# Substitutions in a minibinder against a bacterial response regulator

The target was a bacterial response regulator transcription factor, possibly a single domain of it.

Target sequence: MLLTTVLIADFEKAGRATCQRLLQLEKKIKVVGEARCGLEAMTAAAKLKPRVLLLDPSGVEGEGVYLVSTILEKSPKTRIILLSERASDADILDALSQGALGYLTKPALSTYLTKAVRAVAAGEAWVPRRMVGRLIDQLAPGQA

Starting binder sequence: QSELVFVLRKIAEKILKLDPDKDYDKMFKNESKLIKLYAAVMKSKGKRKERDKILAKMRKFLDELEADDQ

The two are predicted to dock like this:
């Protein structure tokens, strides 16, 4: 049986516990580790090579600028879903340009986390529809 | 502004006009394909053969979206 392995990277213990509780209900999903910060996430992803990484990038100074691309360099087949309350749309778009495949707000986790993990593990992207509009703005001619 | 960026923007504009309440699964797949194309375009800088392949995929996708808009 092929399991979807998940690494949970979130500074807040409550956020990690919520993800663990939601994902433990799924028999084809296995949480293989947790990380409390960007450095731990990079180290754990390189070691564990999870299929999916749930990543809250908040609170990561300096490391957060290219955190997604750095993790993917160390674990190229890992698919990253960002978890955020407060990331700006520009930050989300930048993470997508680095190769992140998903974004979820924390209030949406109880409804969508397992669906998003399954979709992203299968190679789909999972993003808020408003990010389509932000792509239009990003791609506008002569944006300054 | 490259032709890749122009076509990618047209795809995104067309997807925004689709009714999400009418066919959620199709909307989801269209948005997913857009995001993956965006990443492919951003990674294709300097690779002419790859950019031609991406452009062909994007033009086909845009044609499909325009047909669905009927």
């Amino acid at each position: 049986m092929l399991l979807t392995t998940v690494l949970i990277a979130d500074f807040e213990k409550a956020g990690r516990a919520t993800c663990q509780r939601l994902l433990q209900l799924e028999k084809k999903i296995k949480v293989v580790g947790e990380a409390r910060c960007g450095l731990e996430a990079m180290t754990a992803a390189a070691k564990l090579k999870p299929r999916v990484l749930l990543l809250d990038p908040s609170g990561v100074e300096g490391e957060g600028v290219y955190l997604v691309s750095t993790i993917l360099e160390k674990s190229p087949k890992t698919r990253i879903i960002l978890l955020s309350e407060r990331a700006s749309d520009a930050d989300i778009l930048d993470a997508l340009s680095q190769g992140a495949l998903g974004y979820l707000t924390k209030p949406a986790l109880s409804t969508y986390l397992t669906k998003a993990v399954r979709a992203v593990a299968a190679g789909e992207a999972w993003v808020p529809r408003r990010m389509v509009g932000r792509l239009i703005d990003q791609l506008a001619p002569g944006q300054a | 502004q490259s032709e890749l960026v122009f076509v990618l923007r047209k795809i995104a504009e067309k997807i925004l006009k689709l009714d999400p309440d009418k066919d959620y699964d199709k909307m989801f797949k269209n948005e997913s394909k857009l995001i993956k194309l965006y990443a492919a375009v951003m990674k294709s800088k300097g690779k002419r053969k790859e950019r031609d392949k991406i452009l062909a995929k994007m033009r086909k996708f845009l044609d499909e979206l325009e047909a669905d808009d009927q």

All structures and binding outcomes here were computed, and none was measured.

## S32T

The starting binder served as the first reference. Its Ser32, in helix 2, lay against target Glu124 and Ala125 and hydrogen-bonded to Glu124 and the Ala125 backbone. S32T improved predicted binding and was carried forward.

Thr32 kept both neighbours and the backbone bond, but not the bond to Glu124. Threonine retains a hydroxyl and adds a methyl group, which may have fitted this target loop more snugly.

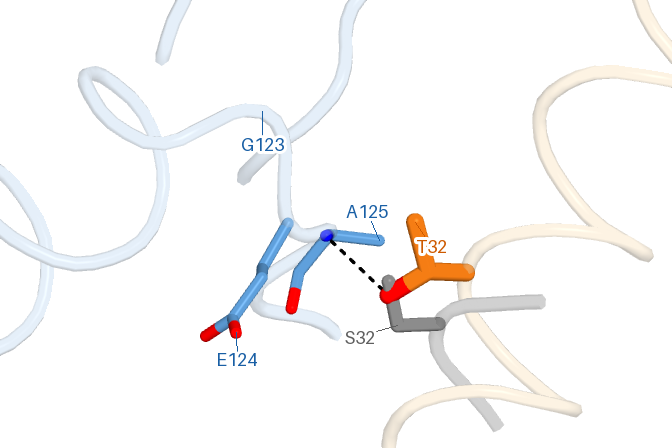
S32T beside target Gly123, Glu124 and Ala125, with the old side chain gray, the new one orange and target residues blue. These views use one predicted model apiece and draw its polar contacts as dashes; the discussion ignores those that don't recur across predictions.

## A12L, L34V, K36R

Binder Ala12, in helix 1, touched target Ile136. In helix 2, Leu34 rested on target Val132 and Leu135, while Lys36 met target Leu101 and hydrogen-bonded to the Gly123 backbone. Predicted binding was greatly reduced in this mutant.

Leu12 contacted target Val132 instead, and other helix 1 contacts shifted. The shorter Val34 only grazed target Leu135. Arg36 lost the backbone bond and came near target Arg79, another positive charge. Crowding, lost packing and repulsion could each have contributed.

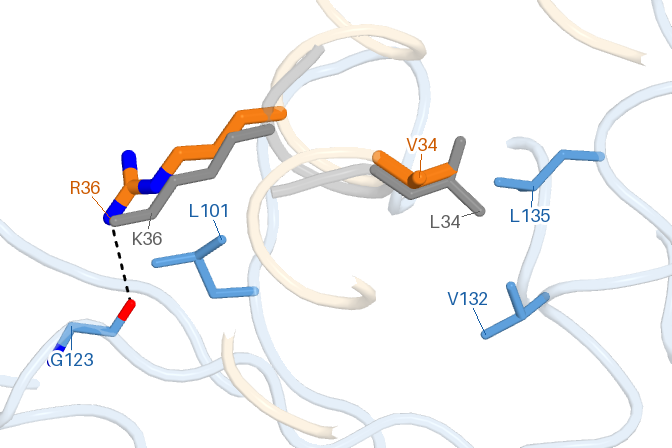
K36R and L34V with target Leu101, Gly123, Val132 and Leu135.

## L34I, K36F

This mutant again replaced binder Leu34, on target Val132 and Leu135, and Lys36, by target Leu101 and Gly123. Predicted binding fell sharply, and the binder could not be placed reliably.

Isoleucine branches closer to the backbone than leucine, and a phenylalanine side chain cannot donate lysine's hydrogen bond. Either difference may have mattered.

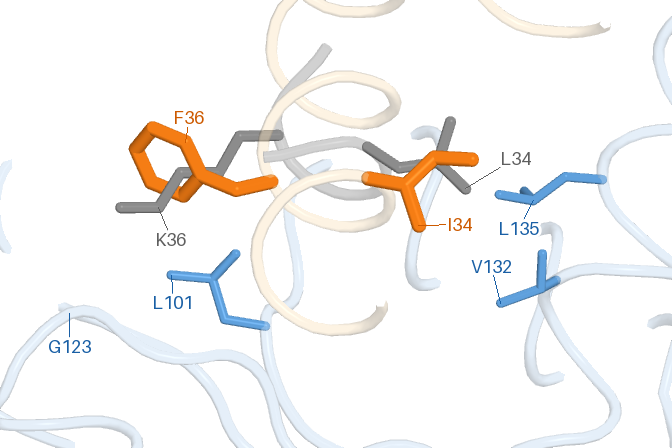
K36F and L34I with target Leu101, Gly123, Val132 and Leu135.

## L16M

Binder Leu16, in helix 1, sat against target Val132 and Ile136. With methionine there, predicted binding was essentially unchanged, so leucine stayed.

Met16 touched the same pair, and a backbone hydrogen bond to target Arg129 appeared. One flexible nonpolar side chain apparently served about as well as the other.

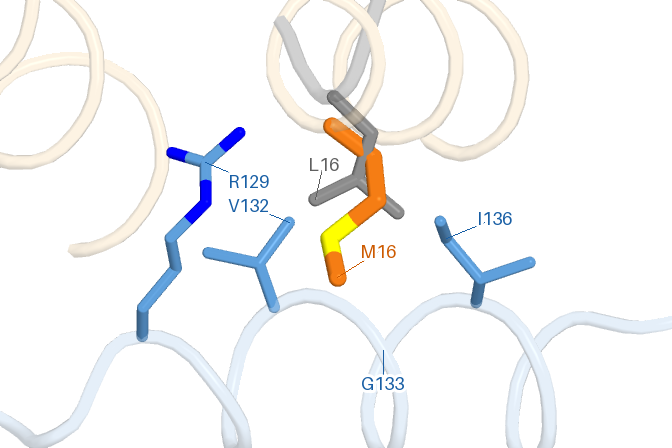
L16M near target Arg129, Val132, Gly133 and Ile136.

## R9L, E31Q, K43Q

Binder Arg9, in helix 1, lay on target Ile136 and Leu139. In helix 2, Glu31 formed a salt bridge with target Arg129 and touched Val132, while Lys43 only brushed target Ser97, Gln98 and Gly99. Together the substitutions improved predicted binding, and this mutant became the reference.

Leu9 kept arginine's contacts and added target Ala140, plausibly a better match for a nonpolar patch. Gln31 traded the salt bridge for packing against target Val127 and a hydrogen bond to its backbone. Gln43 bonded to the backbone of target Ser97 and Gln98. This mutant alone could not apportion the gain.

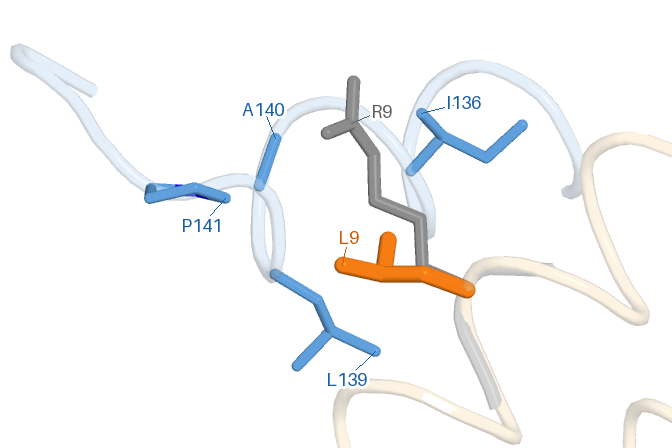
R9L with target Ile136, Leu139, Ala140 and Pro141.

## A39V

Binder Ala39, in helix 2, made only glancing contact with target Leu96, Ser97 and Gly99. Valine in its place caused a large reduction in predicted binding.

Val39 pressed against target Leu96 and Gly99, but three surrounding interactions disappeared: binder Lys36 with target Leu101, Tyr38 with Leu93, and Gln43 with the Ser97 backbone. The two extra methyl groups probably wedged the helix away from a surface with little room to spare.

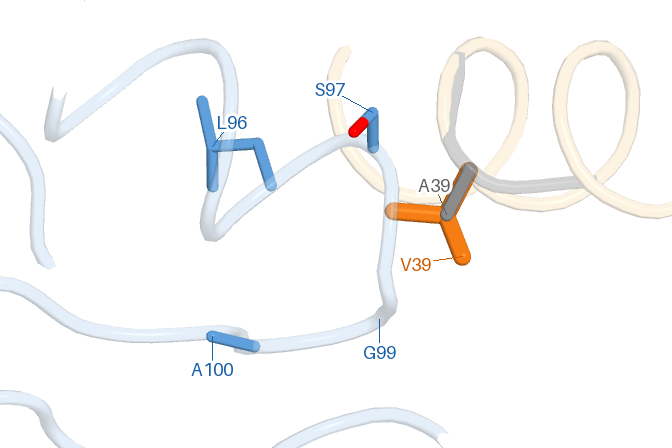
A39V with target Leu96, Ser97, Gly99 and Ala100.

## Q43K

Binder Gln43, which hydrogen-bonded to the backbone of target Ser97 and Gln98, was returned to lysine. Predicted binding was reduced, and glutamine was retained.

Lys43 leaned on target Gln98 but made neither bond. This reversion isolated one of the three earlier substitutions and suggested that the amide suited the exposed backbone at the end of this target helix.

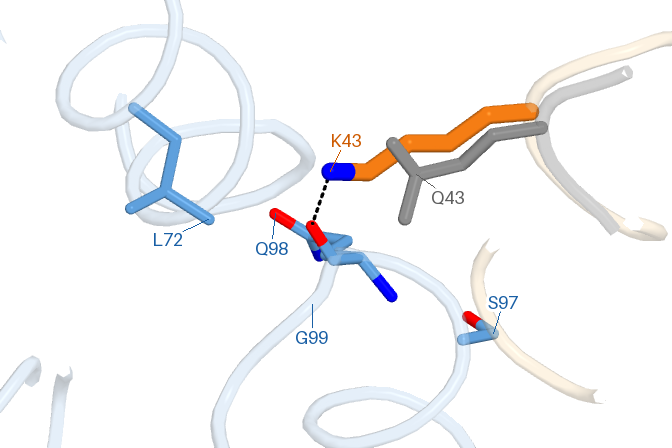
Q43K with target Leu72, Ser97, Gln98 and Gly99.

## L16I, Q31M, Y38E

In the reference, binder Leu16 touched target Val132, and Gln31 touched target Val127 and Val132 while bonding to the Val127 backbone. Binder Tyr38, in helix 2, spanned target Leu93, Leu96, Ser97, Leu135 and Leu139 and hydrogen-bonded to Gln138. The mutant showed much reduced predicted binding, with no dependable bound arrangement.

Putting a charged glutamate among several leucines was a likely cause, although the other two substitutions could not be cleared.

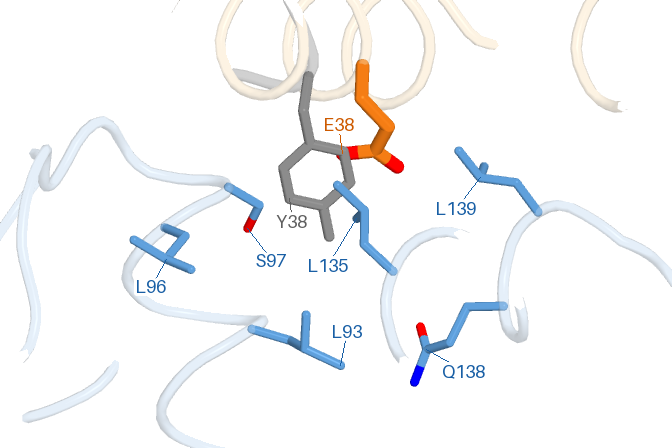
Y38E with target Leu93, Leu96, Ser97, Leu135, Gln138 and Leu139.

## L18K

Binder Leu18, in the loop after helix 1, just reached target Arg129. L18K left predicted binding about the same and was not kept.

Residue 18 gained a backbone hydrogen bond to target Arg129, and binder Pro20 settled against that arginine. These peripheral contacts seemed to add little, or were offset by the nearby like charges.

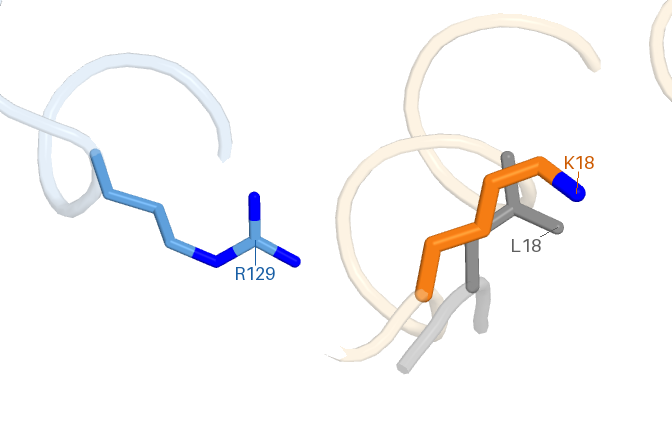
L18K beside target Arg129.

## Y38L

This mutant changed only binder Tyr38, whose ring lay among target Leu93, Leu96, Ser97, Leu135 and Leu139 and whose side chain bonded to Gln138. Predicted binding was severely reduced, and no trustworthy complex emerged.

Hydrophobicity alone was evidently insufficient. Leucine lacks both the broad ring and the hydroxyl, so it probably could neither cover the patch nor reach target Gln138.

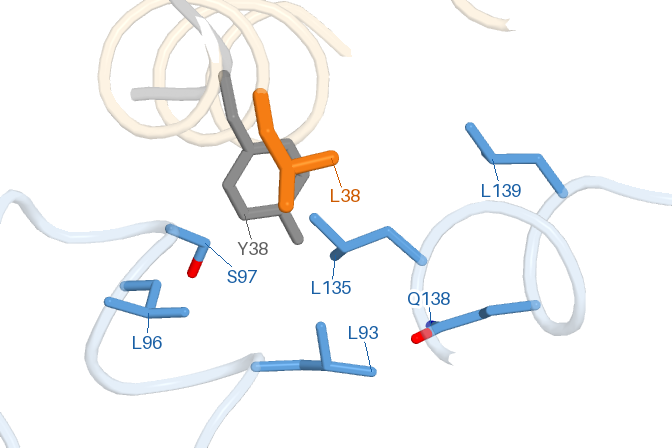
Y38L with target Leu93, Leu96, Ser97, Leu135, Gln138 and Leu139.

## L8F, Q31D, L34Y

Binder Leu8, in helix 1, rested on target Leu139. Gln31 engaged target Val127 and Val132, and Leu34 contacted target Val132 and Leu135. Replacing all three greatly reduced predicted binding and left the binder's position uncertain.

The two aromatic rings may have been too bulky, and aspartate, shorter and charged, could not donate glutamine's hydrogen bond. Their separate effects remained unknown.

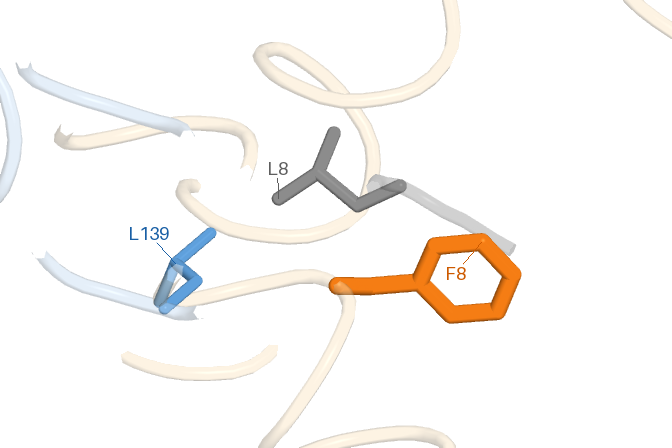
L8F near target Leu139, with the mutant laid onto the earlier design's pose.

## L9S, A12G, F28L

Binder Leu9 covered target Ile136, Leu139 and Ala140, and Ala12 touched Ile136. Phe28, in helix 2, had no consistent target contact in this reference. A reduction in predicted binding followed.

Ser9 and Gly12 only skimmed the target, Leu28 stayed out of steady contact, and binder Ile35 lost target Val127. Thinner nonpolar packing along helix 1 was a plausible cause, and glycine may also have loosened that helix.

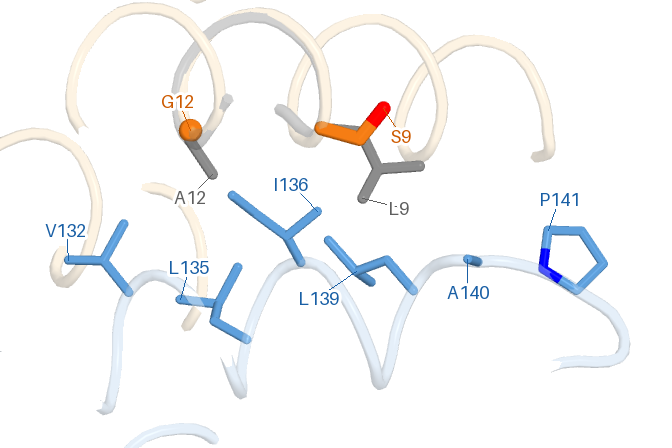
L9S and A12G with target Val132, Leu135, Ile136, Leu139, Ala140 and Pro141.

## L16Q, F28K

Binder Leu16 lay against target Val132, while Phe28 had no lasting partner on the target. Predicted binding improved, making this mutant the reference.

Gln16 contacted target Ile136, and Lys28 reached target Glu124. Binder Pro20 gained contact with target Arg129 as Ile15 and Met27 lost theirs, and binder Gln31 left target Val132. A positive charge near Glu124 may have helped, although no salt bridge was seen and neither substitution was tested alone.

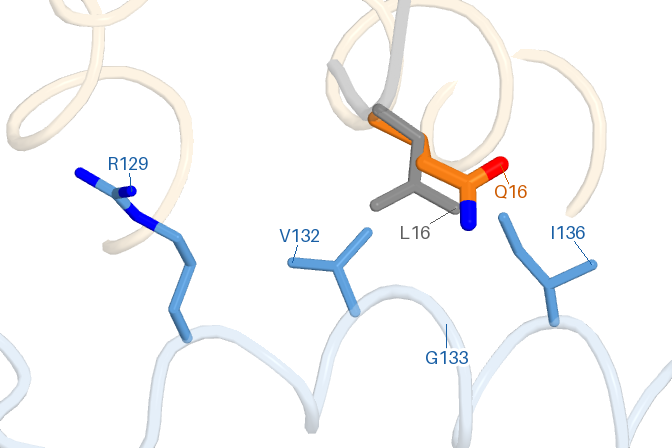
L16Q near target Arg129, Val132, Gly133 and Ile136.

## I15A

Binder Ile15, in helix 1, no longer touched the target consistently. Shortening it to alanine reduced predicted binding.

Ala15 made no regular target contact either, so the interface did not explain the loss. Isoleucine may have supported the binder's own fold.

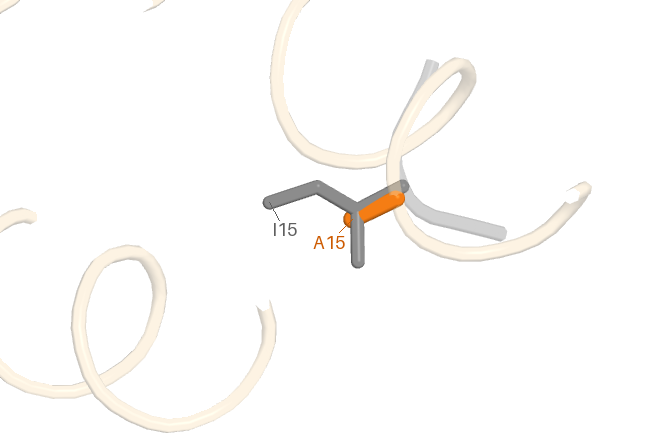
I15A, with no target residue close enough to be drawn.

## I15A, L18V, M42K

Binder Ile15 and Leu18 both lacked steady target contacts, and Met42, in helix 2, touched target Ser97. For this combination predicted binding was roughly unchanged, and the reference stood.

Ala15 remained clear of the target, Val18 grazed target Arg129, and Lys42 still met Ser97. Binder Gln16 and Gln31 gained hydrogen bonds involving backbone atoms, while Lys28, Leu34 and Tyr38 each lost a contact. Since I15A alone was unfavourable, the other substitutions may have compensated, so any need for isoleucine depended on context.

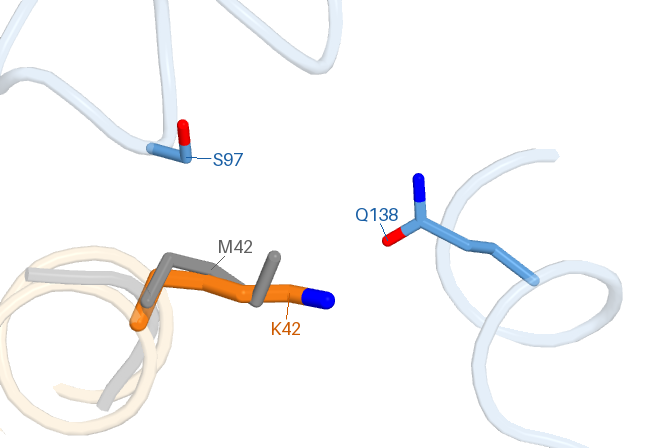
M42K with target Ser97 and Gln138.

## Q1M

Gln1, at the binder's N-terminus, had no regular contact with the target. Predicted binding showed no real change with methionine, which was not adopted.

Met1 only brushed target Leu139, probably too lightly for a flexible chain end to matter.

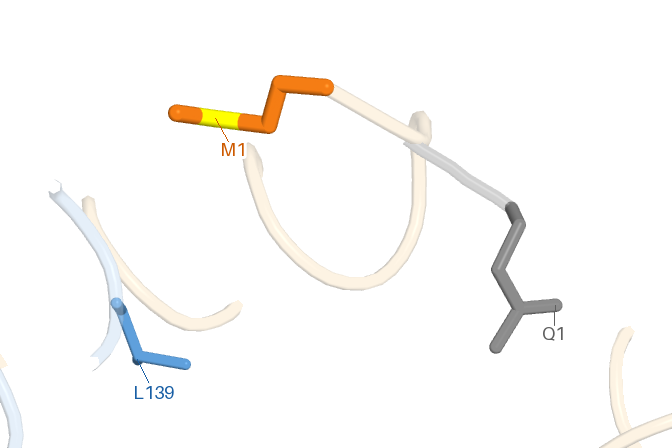
Q1M near target Leu139, with the old binder laid onto the new pose.

## L8Y, L34F

Binder Leu8 touched target Leu139, and Leu34 sat on target Val132 and Leu135. Making both aromatic reduced predicted binding by a wide margin.

Tyr8 contacted target Leu135 and Leu139 and hydrogen-bonded to the Leu135 backbone, while Phe34 kept leucine's partners. However, binder Val5 lost target Leu139, Leu9 lost Ile136, and Pro20 lost Arg129. Two rings converging on target Leu135 may have displaced helix 1, outweighing the new contacts.

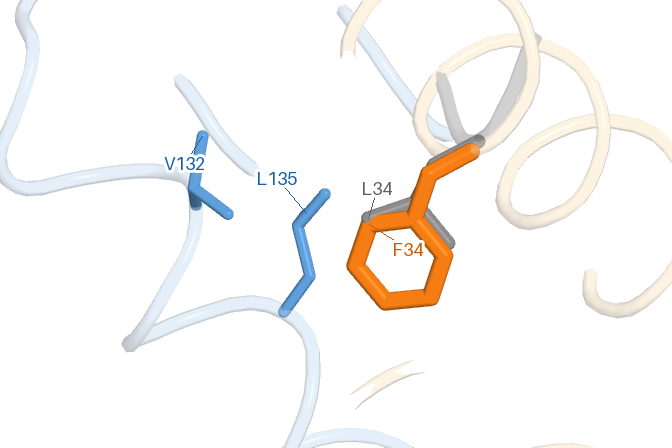
L34F with target Val132 and Leu135.

## Final design

The best design was the mutant that added L16Q and F28K to S32T, R9L, E31Q and K43Q. Its predicted binding was greatly improved over the starting binder, and its interface was modelled with confidence.

Final binder sequence: QSELVFVLLKIAEKIQKLDPDKDYDKMKKNQTKLIKLYAAVMQSKGKRKERDKILAKMRKFLDELEADDQ

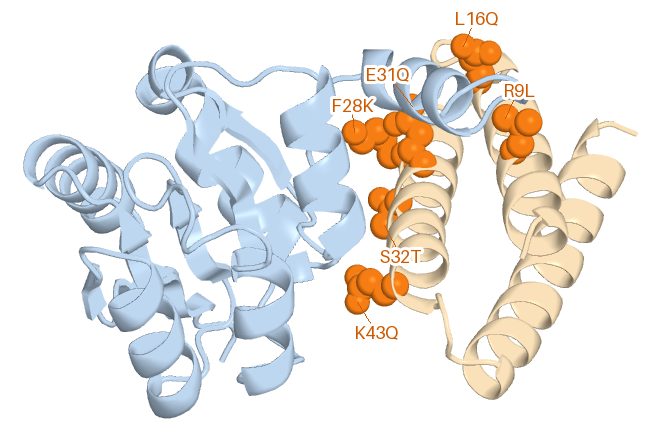
The final complex, with the target pale blue, the binder pale orange and side chains that differ from the start as orange spheres.

## What the predictions favour for this target

The predictions favoured a close-fitting nonpolar core. Binder Tyr38 covered target Leu93, Leu96, Ser97 and Leu135 and bonded to Gln138, and leucine could not replace it. Beside it, binder Leu34 lay on target Val132 and Leu135, and Ile35 on Leu96 and Ala125. Position 39 favoured the small alanine over valine. On helix 1, the modest nonpolar side chains of Val5, Leu8, Leu9 and Ala12 covered target Ile136 and Leu139.

Around this core, the models favoured polar side chains that reached the target backbone: binder Thr32 to Ala125, Lys36 to Gly123, and Gln43 to Ser97 and Gln98. Single substitutions supported threonine at 32 and glutamine at 43. Gln16 and Lys28 were supported only as a pair, and Leu9 and Gln31 only within a group. Binder positions 1 and 18 tolerated the changes tried.

The predictions argued most directly against replacing Tyr38 or enlarging Ala39. They also cautioned against aromatic rings at both 8 and 34, stripping nonpolar side chains from helix 1, and replacing Leu34 or Lys36, although that evidence came only from combined substitutions. A new contact was no assurance of better predicted binding when neighbouring contacts were lost.